User: The target is the copper chaperone PCu(A)C from a Gammaproteobacteria bacterium, and the design is an 89-residue minibinder.

Target sequence: MKSFLLSLLLCSWSLLACADPAIQVENAWVREAPPGAQMMAAYMTLKNTGSSDVTLENITSPTFRMVMLHKSVIVDGVARMSHQDSLPIPAGTSVALEPGSYHLMMPAPEQRLHSGDLVEFNLQFADGGTVRVQAIVRKKP

Starting design: MKIKEIVEKQFKEFLKKYGNVDKKIIEEFKKYYVKYLFKGRKDEDFEKVTKLGKKLVKLNPKIQKQINLFYAIIYDYPPEIDEEEEEEQ

Co-folded model of the target and the binder:
């Protein structure tokens, strides 16, 4: 009798912990910037291994004052950069944040980051789920 | 690819919009930006780019987004890509 009640409570707890790792983050890195850089860029691949569409809505990091999602495009031979309020990631697909496409931009912190340093990003999704990401600072992919 | 053409058009647009206020500083920013991007990516040239970018933003804060775009272009064309266009081996 009590074992079945405990099972029901565990099921309820599982519903509260619905942040399943349906999003796998691969190759997360921050580009080491030259001395004096005002802005830094970060990249990663977001793989939706689940059966439901998800939407990335916000990104934070204790290392950076703010983190912005942008997309680079060329329009009539001129580079444009547009802010992205969110990033849909359909079920079973991958979205790459990479040079020349989607990327993260952050104001450079006062203390310079060097290759080998670790940076934490917190990804926040529309369904309330979160994913913690460790990115490494390096000069190239 | 035509990164040189993109950069040329980028500065034409930038000068058209902001050249009346800060033309001399923008031309100096362009000089070091182009030198950095196409002439070896030396840290000393990048330092001049950032100093001039800060000066432009201080004179006209509305330019900050365009300065950030110039930095994003630099990140889109890292040194590893330039080696393919360098004089052969």
């Amino acid at each position: 009798m009590k074992s079945f009640l405990l099972s029901l409570l565990l099921c309820s707890w599982s519903l509260l912990a619905c942040a399943d790792p349906a999003i796998q983050v691969e190759n997360a890195w921050v580009r080491e910037a030259p001395p004096g850089a005002q802005m830094m860029a970060a990249y990663m691949t977001l793989k939706n291994t689940g059966s439901s569409d998800v939407t990335l809505e916000n990104i934070t990091s204790p290392t950076f004052r703010m983190v912005m999602l942008h997309k680079s495009v060329i329009v009539d031979g001129v580079a444009r950069m547009s802010h992205q309020d969110s990033l849909p990631i359909p079920a079973g697909t991958s979205v790459a944040l990479e040079p020349g496409s989607y990327h993260l931009m952050m104001p450079a912190p006062e203390q310079r980051l060097h290759s080998g340093d670790l940076v934490e990003f917190n990804l926040q999704f529309a369904d309330g789920g979160t994913v913690r990401v460790q990115a490494i600072v390096r000069k190239k992919p | 690819m035509k990164i040189k053409e993109i950069v040329e058009k980028q500065f034409k647009e930038f000068l058209k919009k902001y050249g009346n206020v800060d033309k001399k500083i923008i031309e100096e920013f362009k000089k070091y930006y182009v030198k950095y991007l196409f002439k070896g990516r030396k840290d000393e040239d990048f330092e001049k780019v950032t100093k001039l970018g800060k000066k432009l933003v201080k004179l006209n804060p509305k330019i900050q987004k365009q300065i950030n775009l110039f930095y994003a272009i630099i990140y889109d064309y890292p040194p590893e890509i330039d080696e393919e266009e360098e004089e052969e081996q």

How does it sit?

Expert: Every structure and binding effect here is a computational prediction, not a measurement. On the binder's helix 1, I6, K9 and Q10 lie along target I74, G77 and A79, and E13 forms a salt bridge with target R80. Helix 3 covers the target loop from P34 to Q38. On helix 4, L69 and I73 meet target A79, Y71 meets target Q38 and M39, Y75 spans target R31 and M39 to A41, and D76 hydrogen-bonds to the backbone of target G100.

User: Each step edits the current lead, initially this design. Evaluate K9S, E13D and D43S: better, worse or equivalent?

Expert: A far worse binder, as predicted. K9 rested on target G77, E13 paired with target R80, and D43 touched target P35. Shorter side chains may fall out of reach, but the variant has no reliable pose to show it.

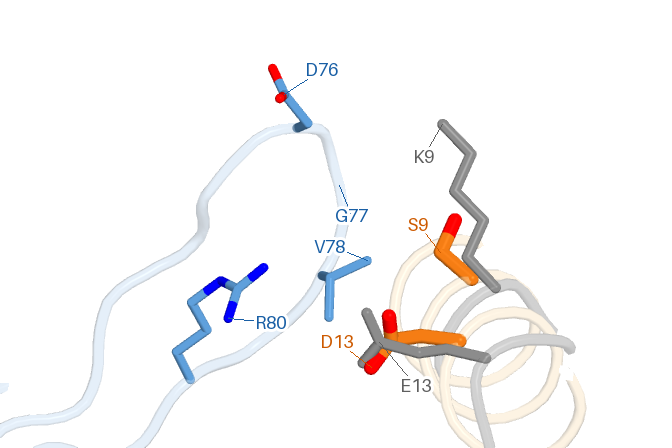
K9S and E13D near target G77 and R80, with old side chains gray, new ones orange and target residues blue. These views use one predicted model apiece and draw its polar contacts as dashes; the text follows the consensus of the predictions, so the two can differ.

User: True or false: I6P, L69K and E80D weaken binding.

Expert: True, predicted binding is much weaker, and the placement is uncertain. I6 lay against target I74, L69 against target A79 and R80, and E80 against target K140. Proline may disrupt helix 1, and lysine could repel that arginine.

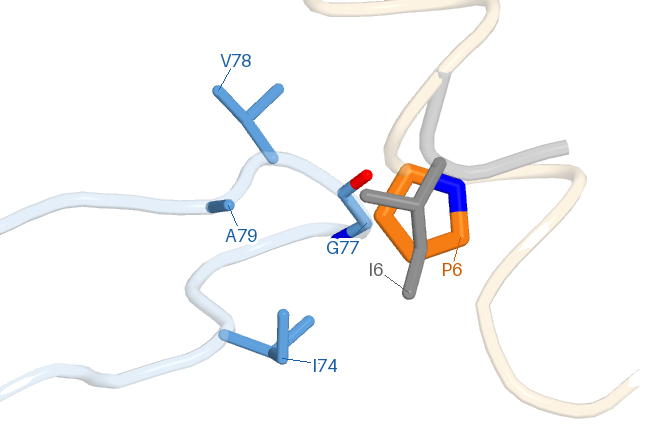
I6P beside target I74, G77, V78 and A79.

User: Should T50A with Y77I keep, gain or lose binding?

Expert: Likely to gain, so this becomes the current lead. T50 pressed on target G36, which alanine only grazes, and position 77 has no steady contact either way. Binder Y71 now hydrogen-bonds to the backbone of target Q38 and reaches target A37. A smaller residue 50 may let that loop settle closer, though neither edit is isolated.

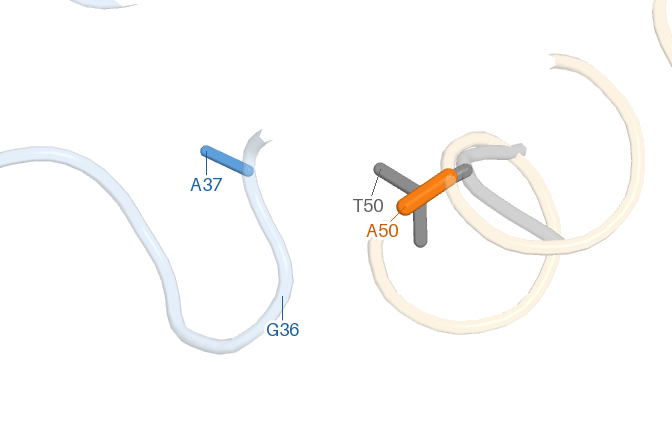
T50A beside target G36 and A37.

User: Evaluate Q10N, A50N and L59K.

Expert: A worse binder in the prediction. N10 keeps the backbone hydrogen bond to target A79, and position 59 stays off the interface. N50 hydrogen-bonds to target G36 and Q38, but binder Y71 loses its recent gains, so the asparagine may crowd that loop.

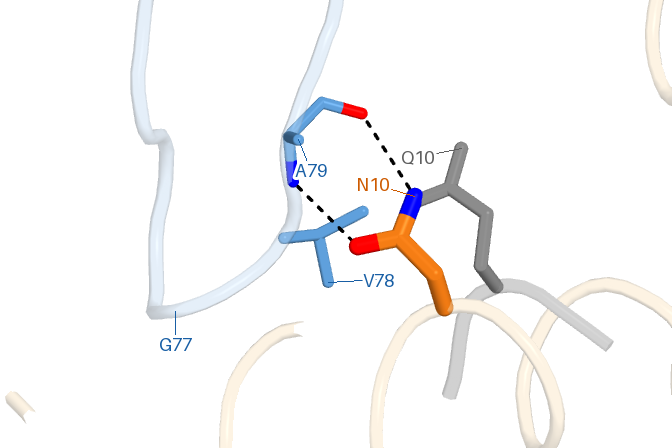
Q10N beside target G77, V78 and A79.

User: True or false: L69K, A72L and D76T make a weaker binder.

Expert: True, the modelled loss is large, with no dependable pose. L69 touched target A79, A72 touched target M105, and D76 bonded to the backbone of target G100. Added charge, added bulk or loss of that bond could each contribute.

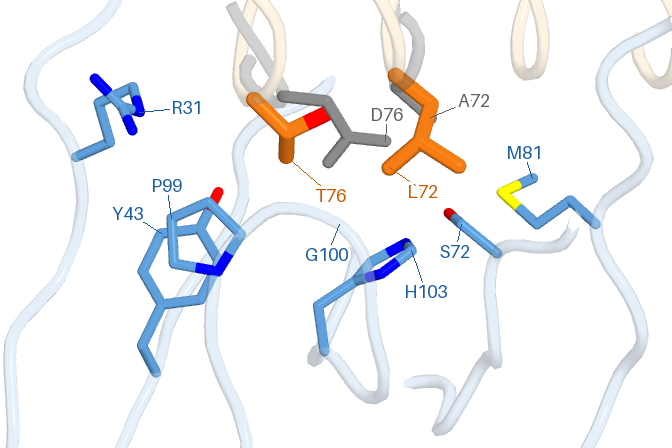
D76T and A72L, laid onto the earlier design's pose, near target M81, G100 and H103.

User: Do Q10N, K65S and I77Y keep, gain or lose binding?

Expert: They are expected to gain, and all carry forward. N10 retains glutamine's bond to target A79 and adds contact with target V78. Position 65 makes no steady contact, and the restored Y77 brushes target I74. These small changes explain little, but they suggest Q10N was not the problem earlier.

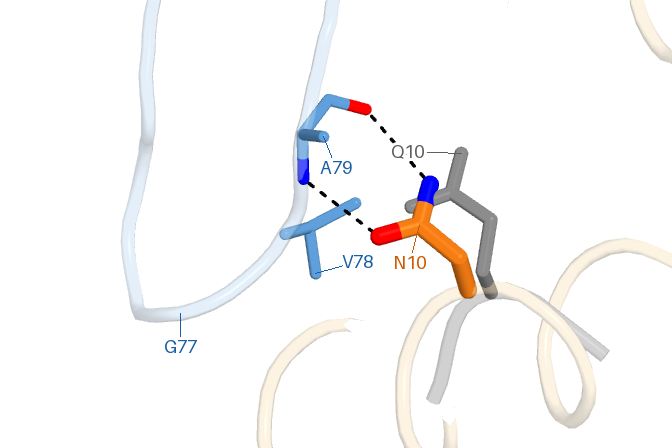
Q10N against target V78 and A79.

User: How do I6V, P78E and P79D rate?

Expert: A better binder by prediction, and the new current lead. I6 touched only target I74, whereas V6 also fits against target G77, V78 and A79. The prolines on helix 4 offered almost no contact, while E78 and D79 both form salt bridges with target R31. Closer packing, charge pairing and proline removal are all plausible contributors.

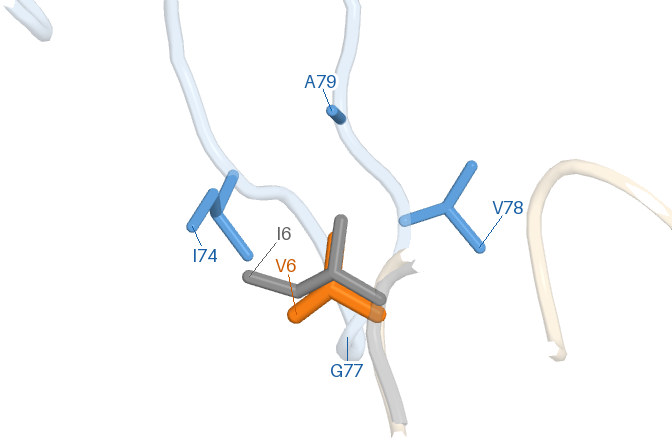
I6V beside target I74, G77, V78 and A79.

User: True or false: A50M and A72K weaken binding.

Expert: True, computed binding drops sharply. M50 presses on target G36, which alanine skimmed. A72 touched target M81, and K72 extends to target M105 and hydrogen-bonds to target S72 and H103. Yet binder N68 leaves target M39 and binder Y36 leaves target P34, suggesting that the bulk pushes other parts away.

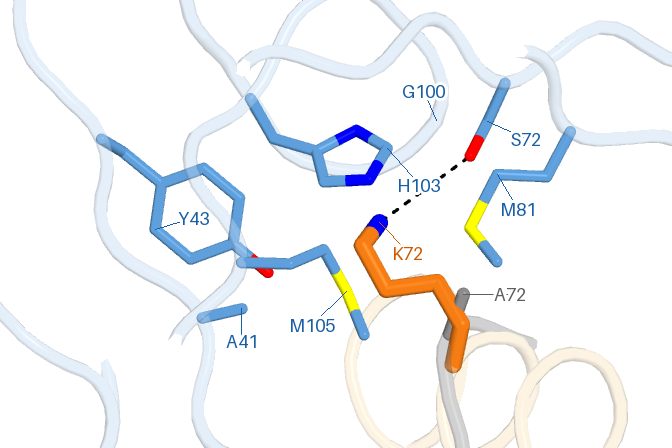
A72K among target S72, M81, H103 and M105.

User: What is expected of E5H, F46L and Y75I?

Expert: Likely to lose binding. H5 gives up a faint touch on target G77, while L46 still covers target P34 and A37. I75 keeps target M39 and A41 but loses tyrosine's hydrogen bonds to target R31 and M39 and its packing on target R31 and M40. That looks the likeliest cause.

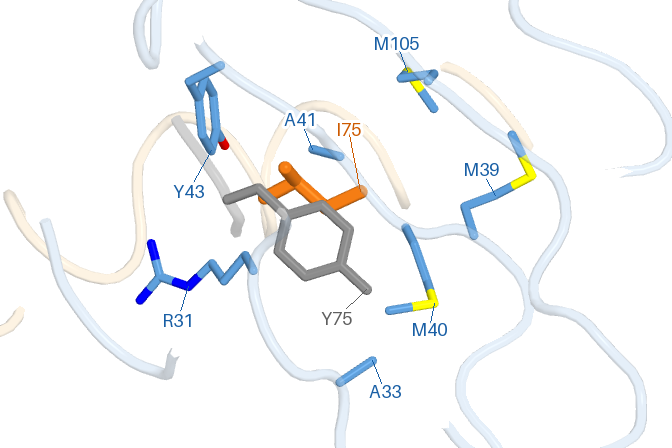
Y75I near target R31, M39, M40 and A41.

User: Evaluate D43Q with D79S.

Expert: Equivalent in the prediction, so the current lead stays. Q43 still rests on target P35 and adds a bond to its backbone. S79 gives up target P141 and the salt bridge to target R31, so that bridge seems dispensable, unless the edits offset each other.

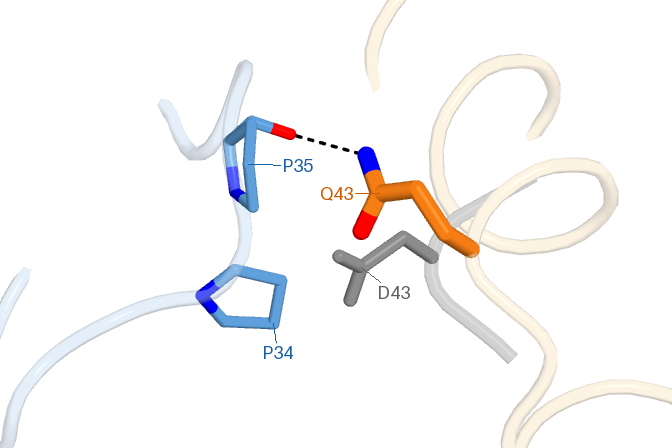
D43Q beside target P34 and P35.

User: True or false: L69D and E78W lower affinity.

Expert: True, predicted affinity falls. D69 bonds to the backbone of target M81 but drops leucine's contact with target A79. W78 lies on target R31 without the salt bridge. Binder V6 also loses most of its packing, so the nonpolar L69 may help seat helix 1.

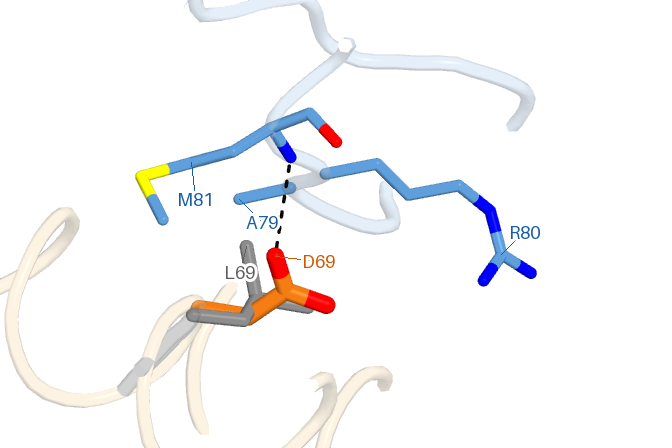
L69D beside target A79, R80 and M81.

User: Keep, gain or lose with E5R, K9V and A72I?

Expert: Likely to lose binding. Position 5 remains peripheral. V9 stays on target G77 and V78 but lacks lysine's bond to the backbone of target D76. I72 reaches beyond target M81 to H103 and M105, while binder V6 slips off target V78 and A79. Again, enlarging residue 72 may displace other contacts.

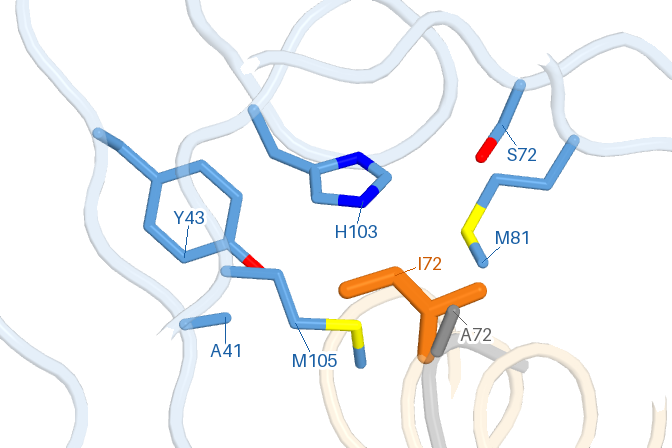
A72I among target M81, H103 and M105.

User: Better, worse or equivalent: M1W, N10Y and Q64S?

Expert: Predicted to be far worse. W1 spreads from target I74 onto D76 and G77, but Y10 loses the backbone bond to target A79, and S64 loses glutamine's bond to target Q38. The added aromatic surface apparently cannot replace those bonds.

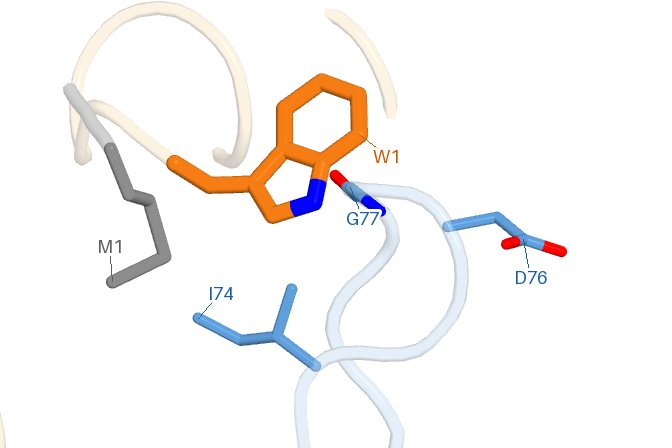
M1W beside target I74, D76 and G77.

User: True or false: K9Y, F46L and N68F weaken binding.

Expert: True, by a wide predicted margin. Y9 keeps target V78 but loses target D76 and G77. L46 retains phenylalanine's partners, and F68 extends from target M39 to M68 and H70. Binder N10, though unedited, comes away from target A79, which may be the costly change.

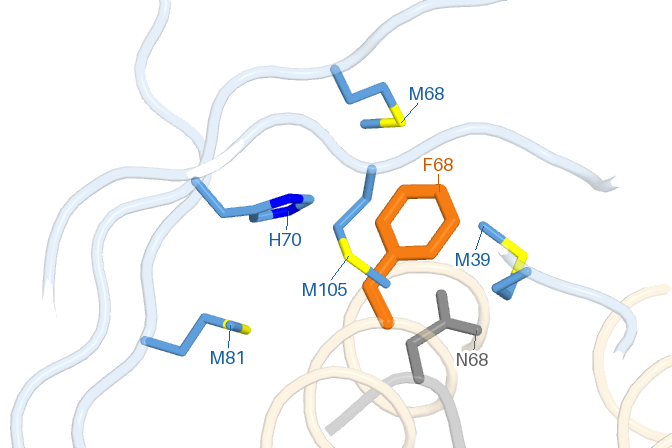
N68F near target M39, M68 and H70.

User: Are D43L, Y71D and E78R expected to keep, gain or lose binding?

Expert: Likely to keep it, and the current lead is unchanged. L43 still touches target P35. D71 gives up the ring's packing but hydrogen-bonds to the backbone of target Q38 and M39, perhaps compensating. R78 replaces a salt bridge with a like charge beside target R31, so that pairing seems inessential too.

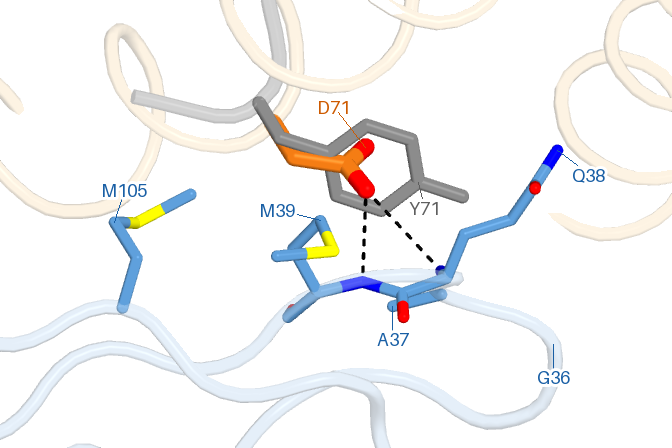
Y71D beside target A37, Q38 and M39.

User: Evaluate V6Y, Y75T and D79W.

Expert: A far worse predicted binder, without a trustworthy pose. V6 fitted against target I74 and G77 to A79, Y75 spanned target R31 and M39 to A41, and D79 paired with target R31. Tyrosine may be too large at 6 and threonine too small at 75.

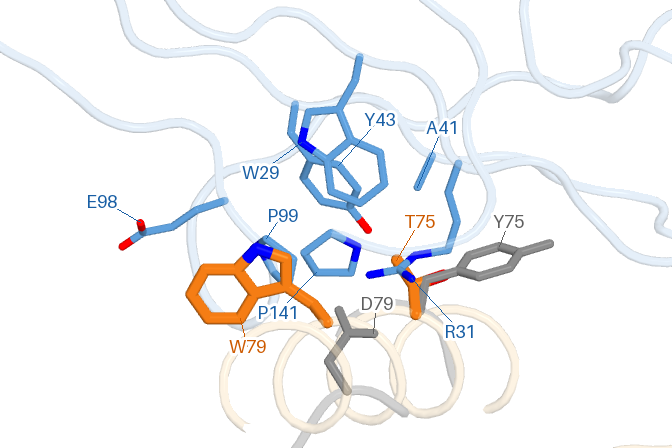
Y75T and D79W, laid onto the earlier design's pose, near target R31, A41 and P141.

User: True or false: K9Y, Y36L and D76F give a weaker binder.

Expert: True, much weaker in the prediction, and no clear pose emerges. K9 bonded to the backbone of target D76, and Y36, on helix 2, touched target P34. The binder's D76 hydrogen-bonded to target S72 and G100, which a phenylalanine side chain cannot do. The shares of blame are unknown.

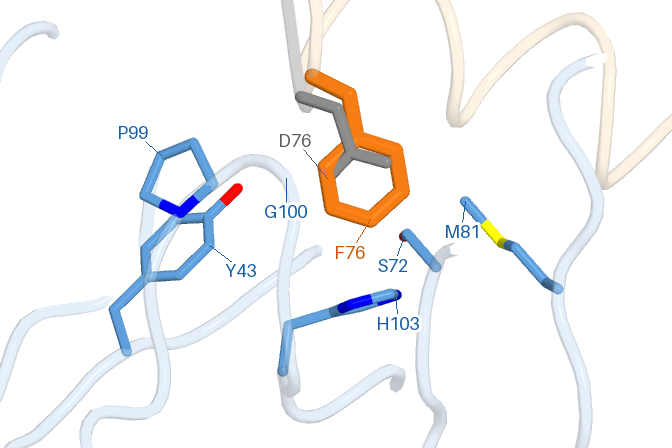
D76F near target S72, P99, G100 and H103.

User: Will K4R, E47L and K55E keep, gain or lose binding?

Expert: Likely to keep it, so they are not carried forward. Positions 4 and 55 have no steady target contact before or after. L47 rests on target P35, which glutamate only brushed, with no evident benefit.

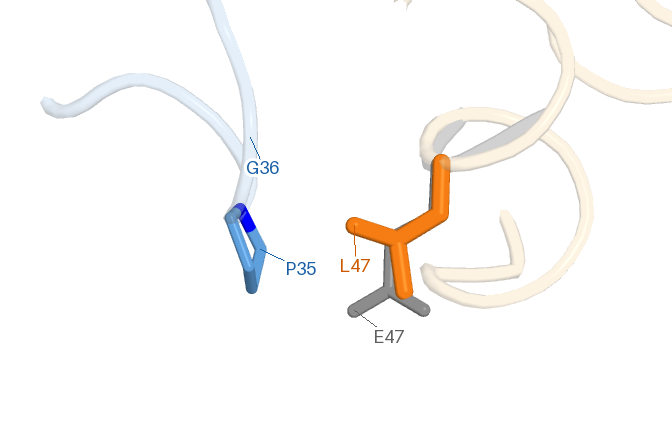
E47L beside target P35 and G36.

User: Evaluate N10A, E47D and I67L.

Expert: Far worse, as modelled. D47 and L67 lose only glancing contacts with target P35 and Q38. A10 loses both its packing and its hydrogen bond at target A79, and binder V6, K9 and E13 all leave target V78. This suggests that the amide at 10 anchors helix 1.

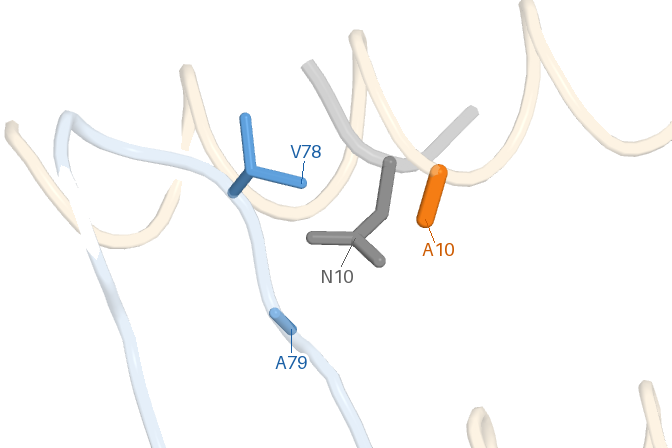
N10A beside target V78 and A79.

User: Which design is best overall, and what does this target want?

Expert: The best carries I6V, Q10N, T50A, K65S, P78E and P79D. It is predicted to bind far better than the start, with a confidently modelled interface.

Final design: MKIKEVVEKNFKEFLKKYGNVDKKIIEEFKKYYVKYLFKGRKDEDFEKVAKLGKKLVKLNPKIQSQINLFYAIIYDYEDEIDEEEEEEQ

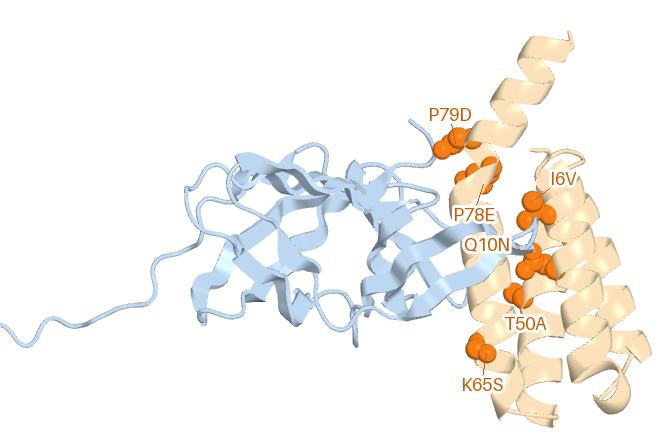
The whole final complex, with the target pale blue, the binder pale orange and side chains that differ from the start as orange spheres.

Since the edits came in groups, each position's role is an inference. Along target I74 to R80, the predictions favor a compact nonpolar residue at binder position 6, lysine at 9, an amide at 10 for the backbone of target A79, and E13 facing target R80. On helix 4 they favor nonpolar L69, Y75 across target R31 and M39 to A41, and D76 bonding to target S72 and G100. They also favor keeping F46 against target P34 and A37, and alanine at 50 and 72.

Acids at 78 and 79 suit target R31, though either appears replaceable, and positions 43 and 71 can accept different chemistry. The predictions argue against proline at 6, charge at 69, smaller residues at 75, and bulk at 6, 10, 50 or 72, where even an added contact can come at the expense of existing ones.